A glutamate stood out on a strand of the target, an archaeal hydrogenase formation chaperone of the HypC/HybG/HupF family, offering a negative charge among valines, alanines and arginines. The binder was a 114-residue nanobody.

Target sequence: MCLGIPARVVAVRGKQAVLDLRGREVVADASAVSVSPGDYVLAYSGLIVQVLSREEAEETLALLDQVERAAPVTQ

Starting nanobody: DVQLQESGGGLVQAGGSLRLSCAASGSSIADFVAGWWRQAPGKEREFVARIVWGDNIKLADSVKGRFTISIDSAENTLALQMNRLKPEDTAVYYCFANLWGEYWGQGTQVTVSS

Modelled complex:
């Protein structure tokens, strides 16, 4: 199972979006999936591939926070 | 990939102005979330400003009304106009550009004397 880190959509313009990826803002390609500000998404290599429900995103982020507090993983 | 080269730093008296520039090569700076961070001696890095799409701007509260950020797409440069400078603005200023990777300049020193 590939672990995707949810990012929050900050702004959208045309086929691009600005994402907040754990505190860092980046531009991503939004041509494949319709997105709106406030959505949570998964992106790979700068392409948004999936919109998550708020529940899915919050659960994943909470799990990632839990793992980091217990035993930060070096990869 | 993009390379960033900062310029425009220096010594200025309080109340003065400086304009920092960040020249980008390799890619168009307008395609990135581009901006400035600064680091004063003995302190952690501090966000200053960022711009995306040429007109979506975010400024730190400490610089609102005094600093302006802009992109010149024709020159492929990022600029930070700093007005009404205070000694608290003394720092090394770094430009950055974020797409999926992070790119940083080398930093330029700004010193504001009282």
């Amino acid at each position: 199972m590939c672990l995707g880190i949810p990012a929050r959509v900050v702004a959208v313009r045309g086929k691009q979006a600005v994402l907040d990826l754990r505190g860092r803002e980046v531009v991503a390609d939004a041509s494949a999936v319709s997105v709106s500000p406030g959505d949570y998404v998964l992106a790979y290599s700068g392409l948004i591939v999936q919109v998550l429900s708020r529940e899915e995103a919050e659960e994943t982020l909470a799990l990632l926070d839990q793992v980091e507090r217990a035993a930060p993983v070096t990869q | 990939d993009v390379q960033l080269q900062e310029s425009g730093g220096g010594l200025v008296q309080a109340g003065g102005s400086l304009r920092l520039s960040c020249a980008a090569s390799g890619s168009s700076i307008a395609d990135f979330v581009a901006g400035w961070w600064r680091q004063a001696p003995g302190k952690e890095r501090e966000f200053v400003a960022r711009i995306v799409w040429g007109d979506n701007i975010k400024l730190a509260d400490s610089v609102k009304g005094r600093f302006t950020i802009s992109i010149d797409s024709a020159e492929n440069t990022l600029a930070l106009q700093m007005n009404r400078l205070k000694p608290e603005d003394t720092a090394v200023y770094y430009c950055f550009a974020n797409l999926w990777g992070e790119y940083w300049g080398q930093g330029t020193q700004v010193t504001v004397s009282s």

All structures and binding changes here were computed, not measured. Numbering is sequential along each chain and follows no antibody scheme.

The first step changed binder leucine 99 to asparagine in CDR3, which, according to the prediction, made the binder better at holding the target. Leucine had rested on target Val27, whereas asparagine made a backbone hydrogen bond to target Arg24. Binder Trp100 gained a hydrogen bond to the Val27 backbone but left target Ser45, and binder Asn98 lost its bond to the backbone of target Glu25. A polar residue seemed to suit this stretch, and the edit was kept.

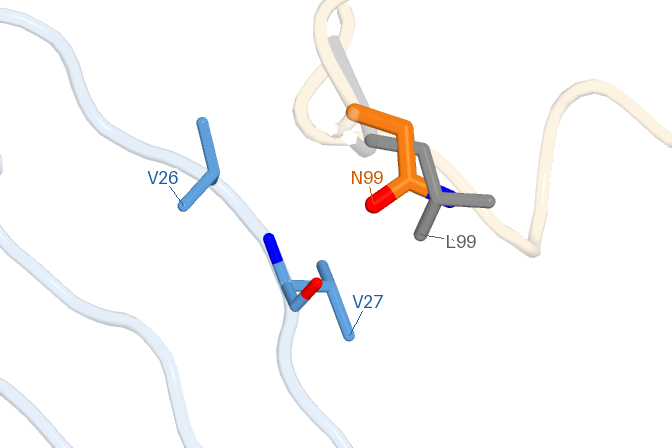
Leucine 99 (gray) to asparagine (orange), with target Val26 and Val27 in blue. In every panel, a dashed line is a polar contact in that particular model; only those that persist from model to model count as bonds in the text.

Predicted affinity after editing arginine 50 to glycine in CDR2 was sharply reduced. Arginine had formed a salt bridge with target Glu25, which glycine could not replace, and the variant had no reliable placement. Arg50 stayed.

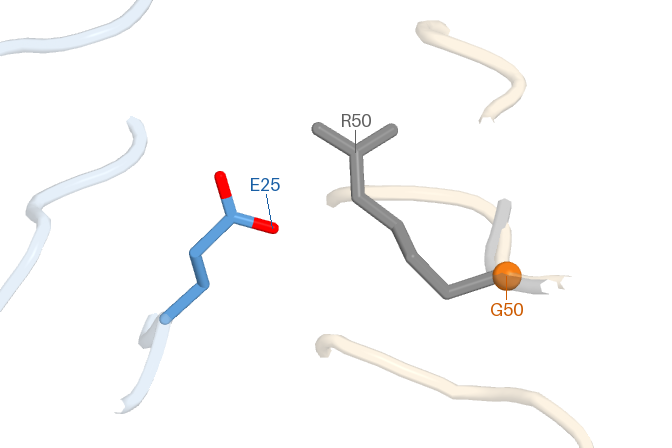
Arginine 50 to glycine, overlaid on the earlier pose, with target Glu25.

In the valine 52 to phenylalanine variant, the modelled interaction was strengthened. This CDR2 valine had touched only target Val18; the ring also reached Ala11, plausibly covering more nonpolar surface. Binder Val33 gained contact with Val18, while binder Lys58 lost a salt bridge to target Glu25. The edit was carried forward.

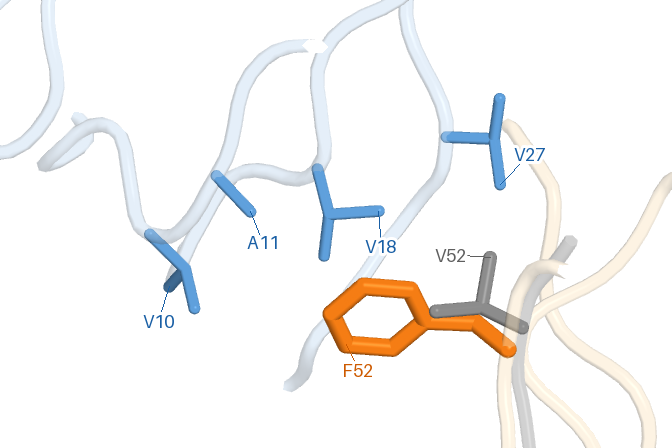
Valine 52 to phenylalanine, with target Val10, Ala11, Val18 and Val27.

Taken alone, phenylalanine 32 to methionine in CDR1 was predicted to leave binding about as tight as in the running best. Either side chain only grazed target Val27, and the edit was set aside.

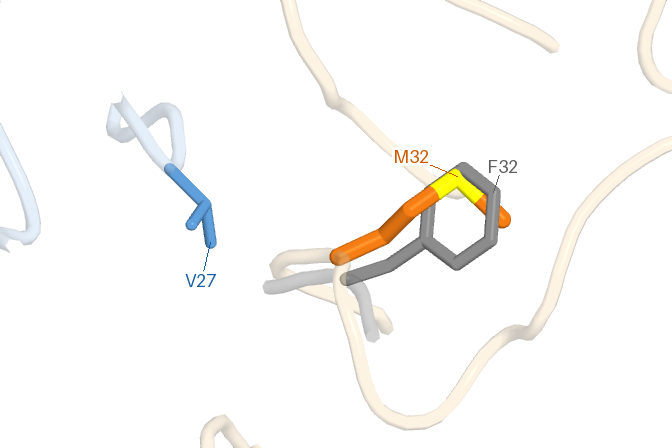
Phenylalanine 32 to methionine, with target Val27.

With tryptophan 100 to tyrosine in CDR3, binding was expected to stay roughly level. Tyrosine kept the contacts with target Leu19, Leu21, Val26, Ala43 and Gly46, adding Ala28 and a backbone hydrogen bond to Arg24. Either aromatic ring apparently fitted this nonpolar patch, and Trp100 remained.

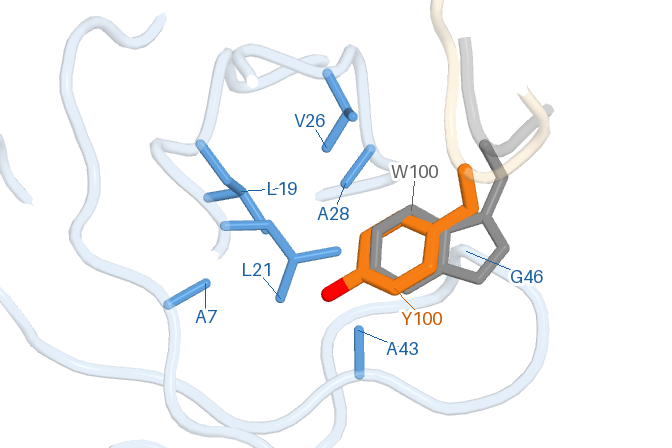
Tryptophan 100 to tyrosine, with target residues including Leu19, Leu21, Val26, Ala28 and Ala43.

According to the prediction, aspartate 55 to glutamate in CDR2 improved the binder's hold. Aspartate had formed a salt bridge with target Arg13, yet glutamate found no lasting partner, so its own contacts did not explain the gain. The effect may have been indirect: binder Asn99 gained a backbone-to-backbone hydrogen bond with target Val27, and binder Glu102 a salt bridge with target Arg24, although some packing was lost elsewhere. This became the running best.

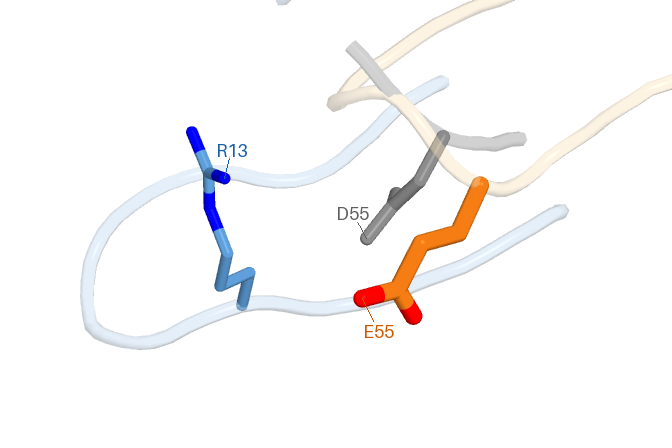
Aspartate 55 to glutamate, with target Arg13.

Computed affinity after glycine 101 to leucine in CDR3 was essentially unchanged. Glycine had brushed target Arg24, and the larger leucine made no consistent contact. Gly101 was retained.

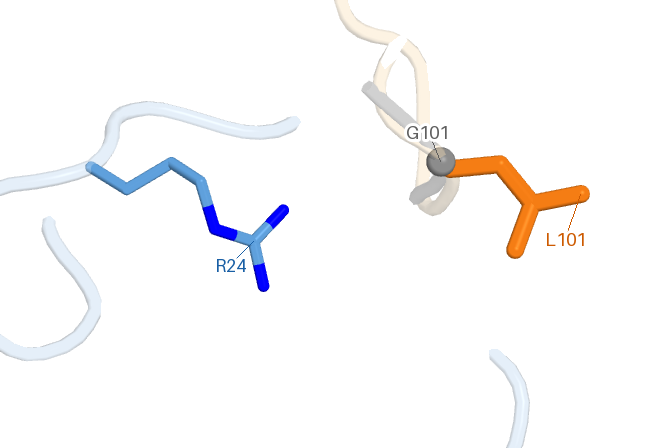
Glycine 101 to leucine, with target Arg24.

In the variant pairing phenylalanine 32 to methionine with glutamate 102 to glutamine, the predicted interaction was strengthened. Met32 still only skimmed target Val27, and Gln102 in CDR3 lay against target Arg24 without the former salt bridge. Binder Asp31 gained a salt bridge to target Arg13, while binder Trp100 left target Leu21. Methionine had been neutral in an earlier design, but glutamine was never tried alone, so the credit could not be divided. Both edits were kept.

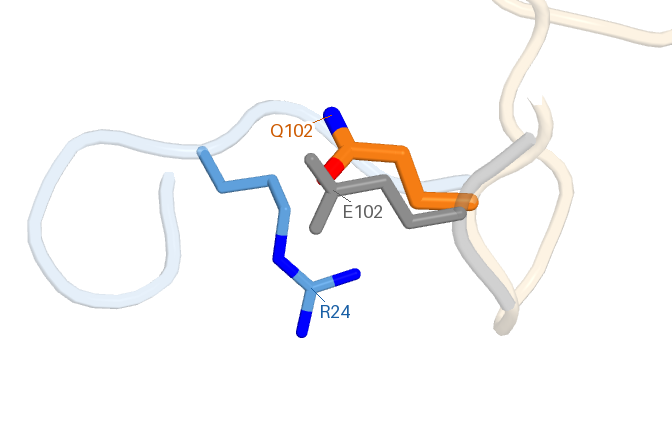
Glutamate 102 to glutamine, with target Arg24.

Taken together, phenylalanine 52 to leucine and tryptophan 53 to phenylalanine gave a variant predicted to bind far less tightly than the running best. Leu52 held target Val18 but lost Val10 and Ala11. Phe53 kept tryptophan's contacts with target Ala11, Arg13 and Gln16 through Val18, and added a backbone hydrogen bond to Arg13, but lost Val12. The smaller CDR2 pair probably covered too little surface, and neither edit was adopted.

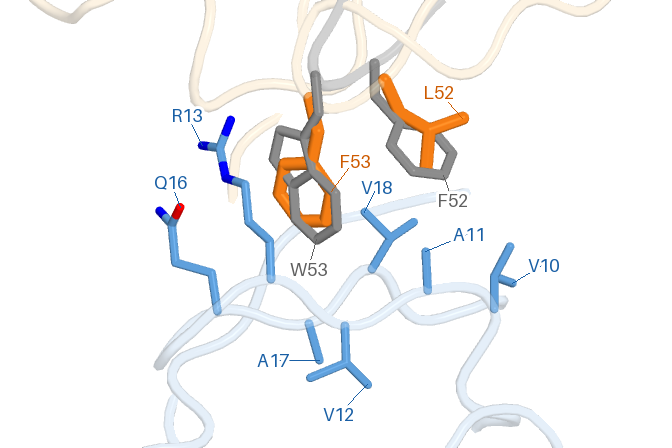
Phenylalanine 52 to leucine and tryptophan 53 to phenylalanine, with target Val10 through Arg13 and Gln16 through Val18.

With valine 33 to asparagine in CDR1, binding was expected to fall steeply. Valine had nestled against target Val18 and Glu25. Asparagine instead hydrogen-bonded to the Glu25 backbone, and binder Trp53 gained a bond to target Gln16. These apparently did not repay the lost nonpolar packing, so Val33 stayed.

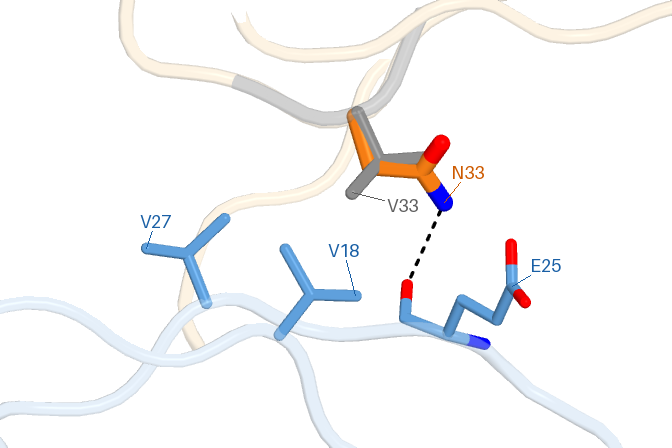
Valine 33 to asparagine, with target Val18, Glu25 and Val27.

By itself, phenylalanine 52 to leucine made the binder much worse at holding the target, according to the prediction. Contact again shrank from target Val10, Ala11 and Val18 to Val18 alone. As with the original valine, an aliphatic side chain seemed to lack the ring's reach. This edit could have accounted for the earlier pair's drop, leaving the effect of Phe53 unresolved. Phe52 was retained.

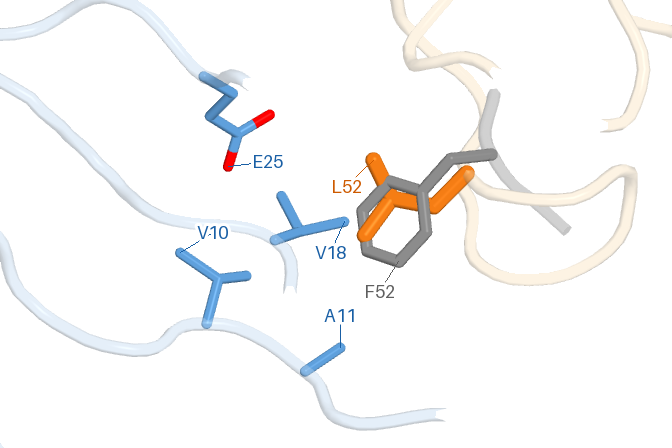
Phenylalanine 52 to leucine, with target Val10, Ala11, Val18 and Glu25.

Modelled affinity after asparagine 98 to tyrosine in CDR3 was greatly reduced. In the running best, asparagine again hydrogen-bonded to the backbone of target Glu25. The tyrosine variant could not be placed with confidence, perhaps because the ring crowded the strand, and it was dropped.

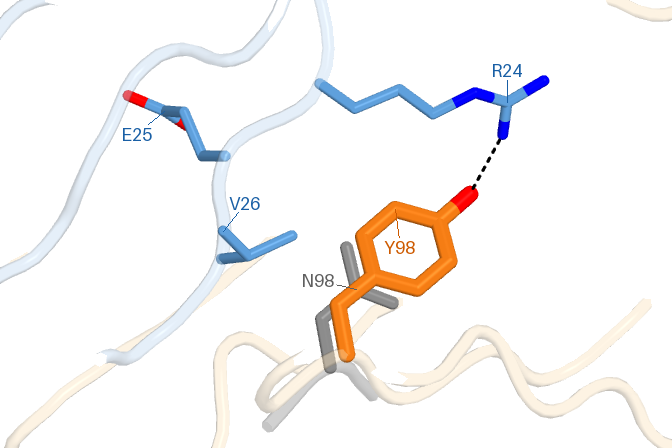
Asparagine 98 to tyrosine, with target Arg24, Glu25 and Val26.

In the arginine 50 to tyrosine variant, the computed interaction was severely weakened. Tyrosine offered bulk but no positive charge for target Glu25, and no dependable binding arrangement emerged. Alongside the glycine result, this suggested that the salt bridge mattered. Arg50 stayed.

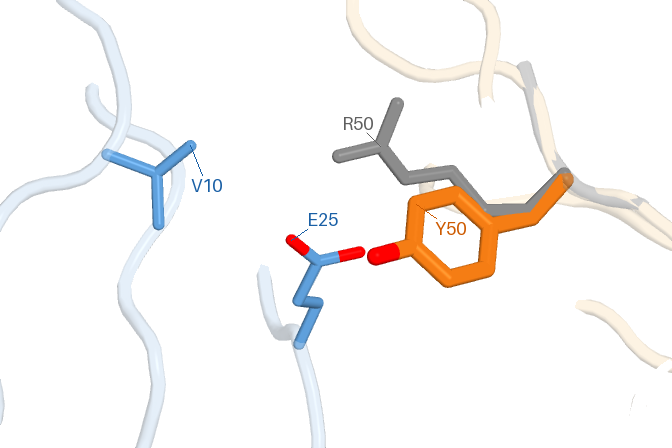
Arginine 50 to tyrosine, overlaid on the earlier pose, with target Val10 and Glu25.

A step combining arginine 50 to asparagine with tryptophan 100 to leucine was predicted to loosen binding greatly. It removed both the charge paired with target Glu25 and the ring lying on target Val26, Ala28, Ala43, Ser45 and Gly46, and left the pose uncertain. Losing arginine might have been enough, so leucine could not be judged separately. Both edits were discarded.

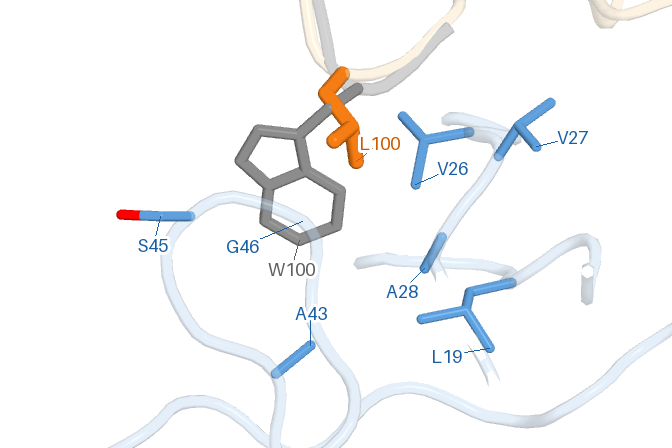
Tryptophan 100 to leucine, overlaid on the earlier pose, with target residues including Val26, Ala28, Ala43, Ser45 and Gly46.

With asparagine 98 to histidine, binding was expected to drop far below that of the running best. Although histidine can form hydrogen bonds, no trustworthy pose showed it replacing asparagine's bond to the target Glu25 backbone. Shape probably mattered as well as polarity, and Asn98 remained.

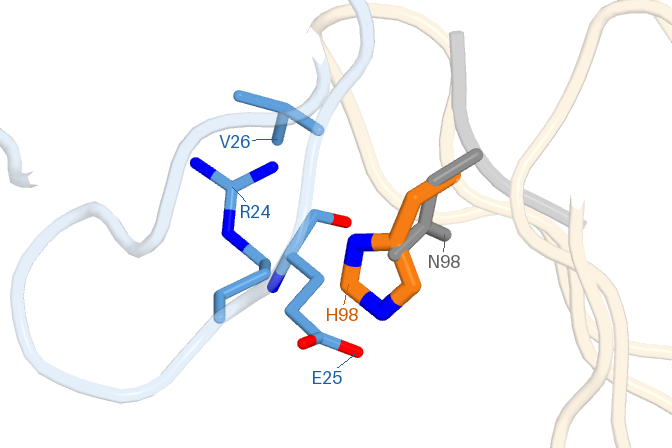
Asparagine 98 to histidine, overlaid on the earlier pose, with target Arg24, Glu25 and Val26.

According to the prediction, asparagine 99 to isoleucine left the binder far worse at holding the target. The backbone hydrogen bond with target Val27 survived, and binder Trp100 traded target Ala28 for Leu21, so the contacts did not readily explain the loss. Asparagine had now outperformed both leucine and isoleucine, possibly by favoring a suitable loop shape, and it was kept.

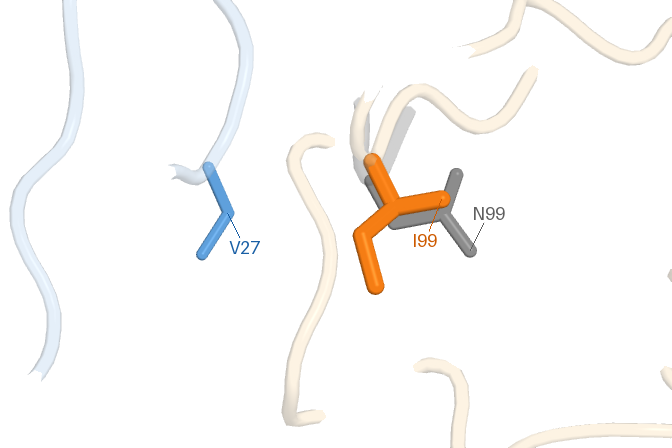
Asparagine 99 to isoleucine, with target Val27.

Predicted affinity after asparagine 98 to proline was sharply reduced. Proline lacked the hydrogen-bonding groups of the asparagine that had engaged the target Glu25 backbone, and it may also have distorted CDR3. No convincing pose was found, and the edit was dropped.

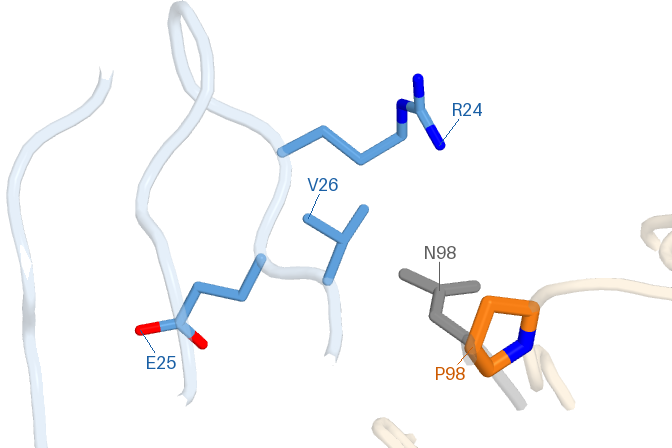
Asparagine 98 to proline, overlaid on the earlier pose, with target Arg24, Glu25 and Val26.

The best design overall carried phenylalanine 32 to methionine, valine 52 to phenylalanine, aspartate 55 to glutamate, leucine 99 to asparagine and glutamate 102 to glutamine. It was predicted to bind far better than the starting nanobody, with a confidently modelled interface.

Final nanobody: DVQLQESGGGLVQAGGSLRLSCAASGSSIADMVAGWWRQAPGKEREFVARIFWGENIKLADSVKGRFTISIDSAENTLALQMNRLKPEDTAVYYCFANNWGQYWGQGTQVTVSS

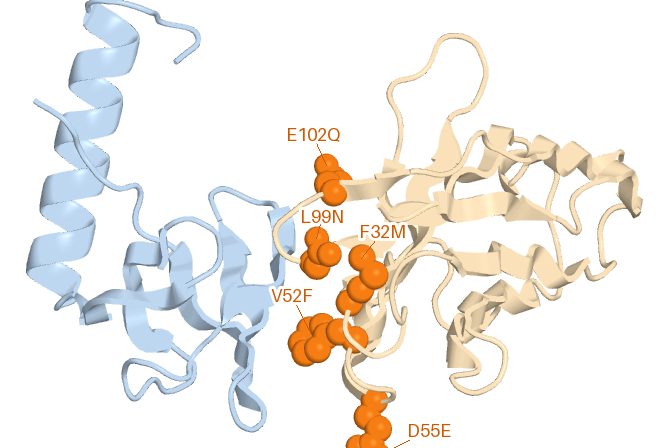
The final complex, with the target pale blue, the binder pale orange and side chains that differ from the start as orange spheres.

The predictions favored a binder that held target Glu25 by both its charge and its backbone, using arginine at position 50 and asparagine at 98. They also favored nonpolar cover on either side. Binder Val33, Phe52 and Trp53 gathered around target Val18, with the rings reaching Val10 through Arg13, while tryptophan or tyrosine at 100 lay over target Val26, Ala28 and Ala43. Asparagine was preferred at binder position 99, where the loop paired with the backbone of target Val27.

Not every salt bridge was needed, since predicted binding improved in steps that gave up those at binder positions 55 and 102, and single edits at 32 and 101 mattered little. The predictions argued against removing the charge at 50, placing a ring or proline at 98, using a branched hydrophobic residue at 99, shrinking the aromatic side chain at 52, or trading the nonpolar contact at 33 for a hydrogen bond.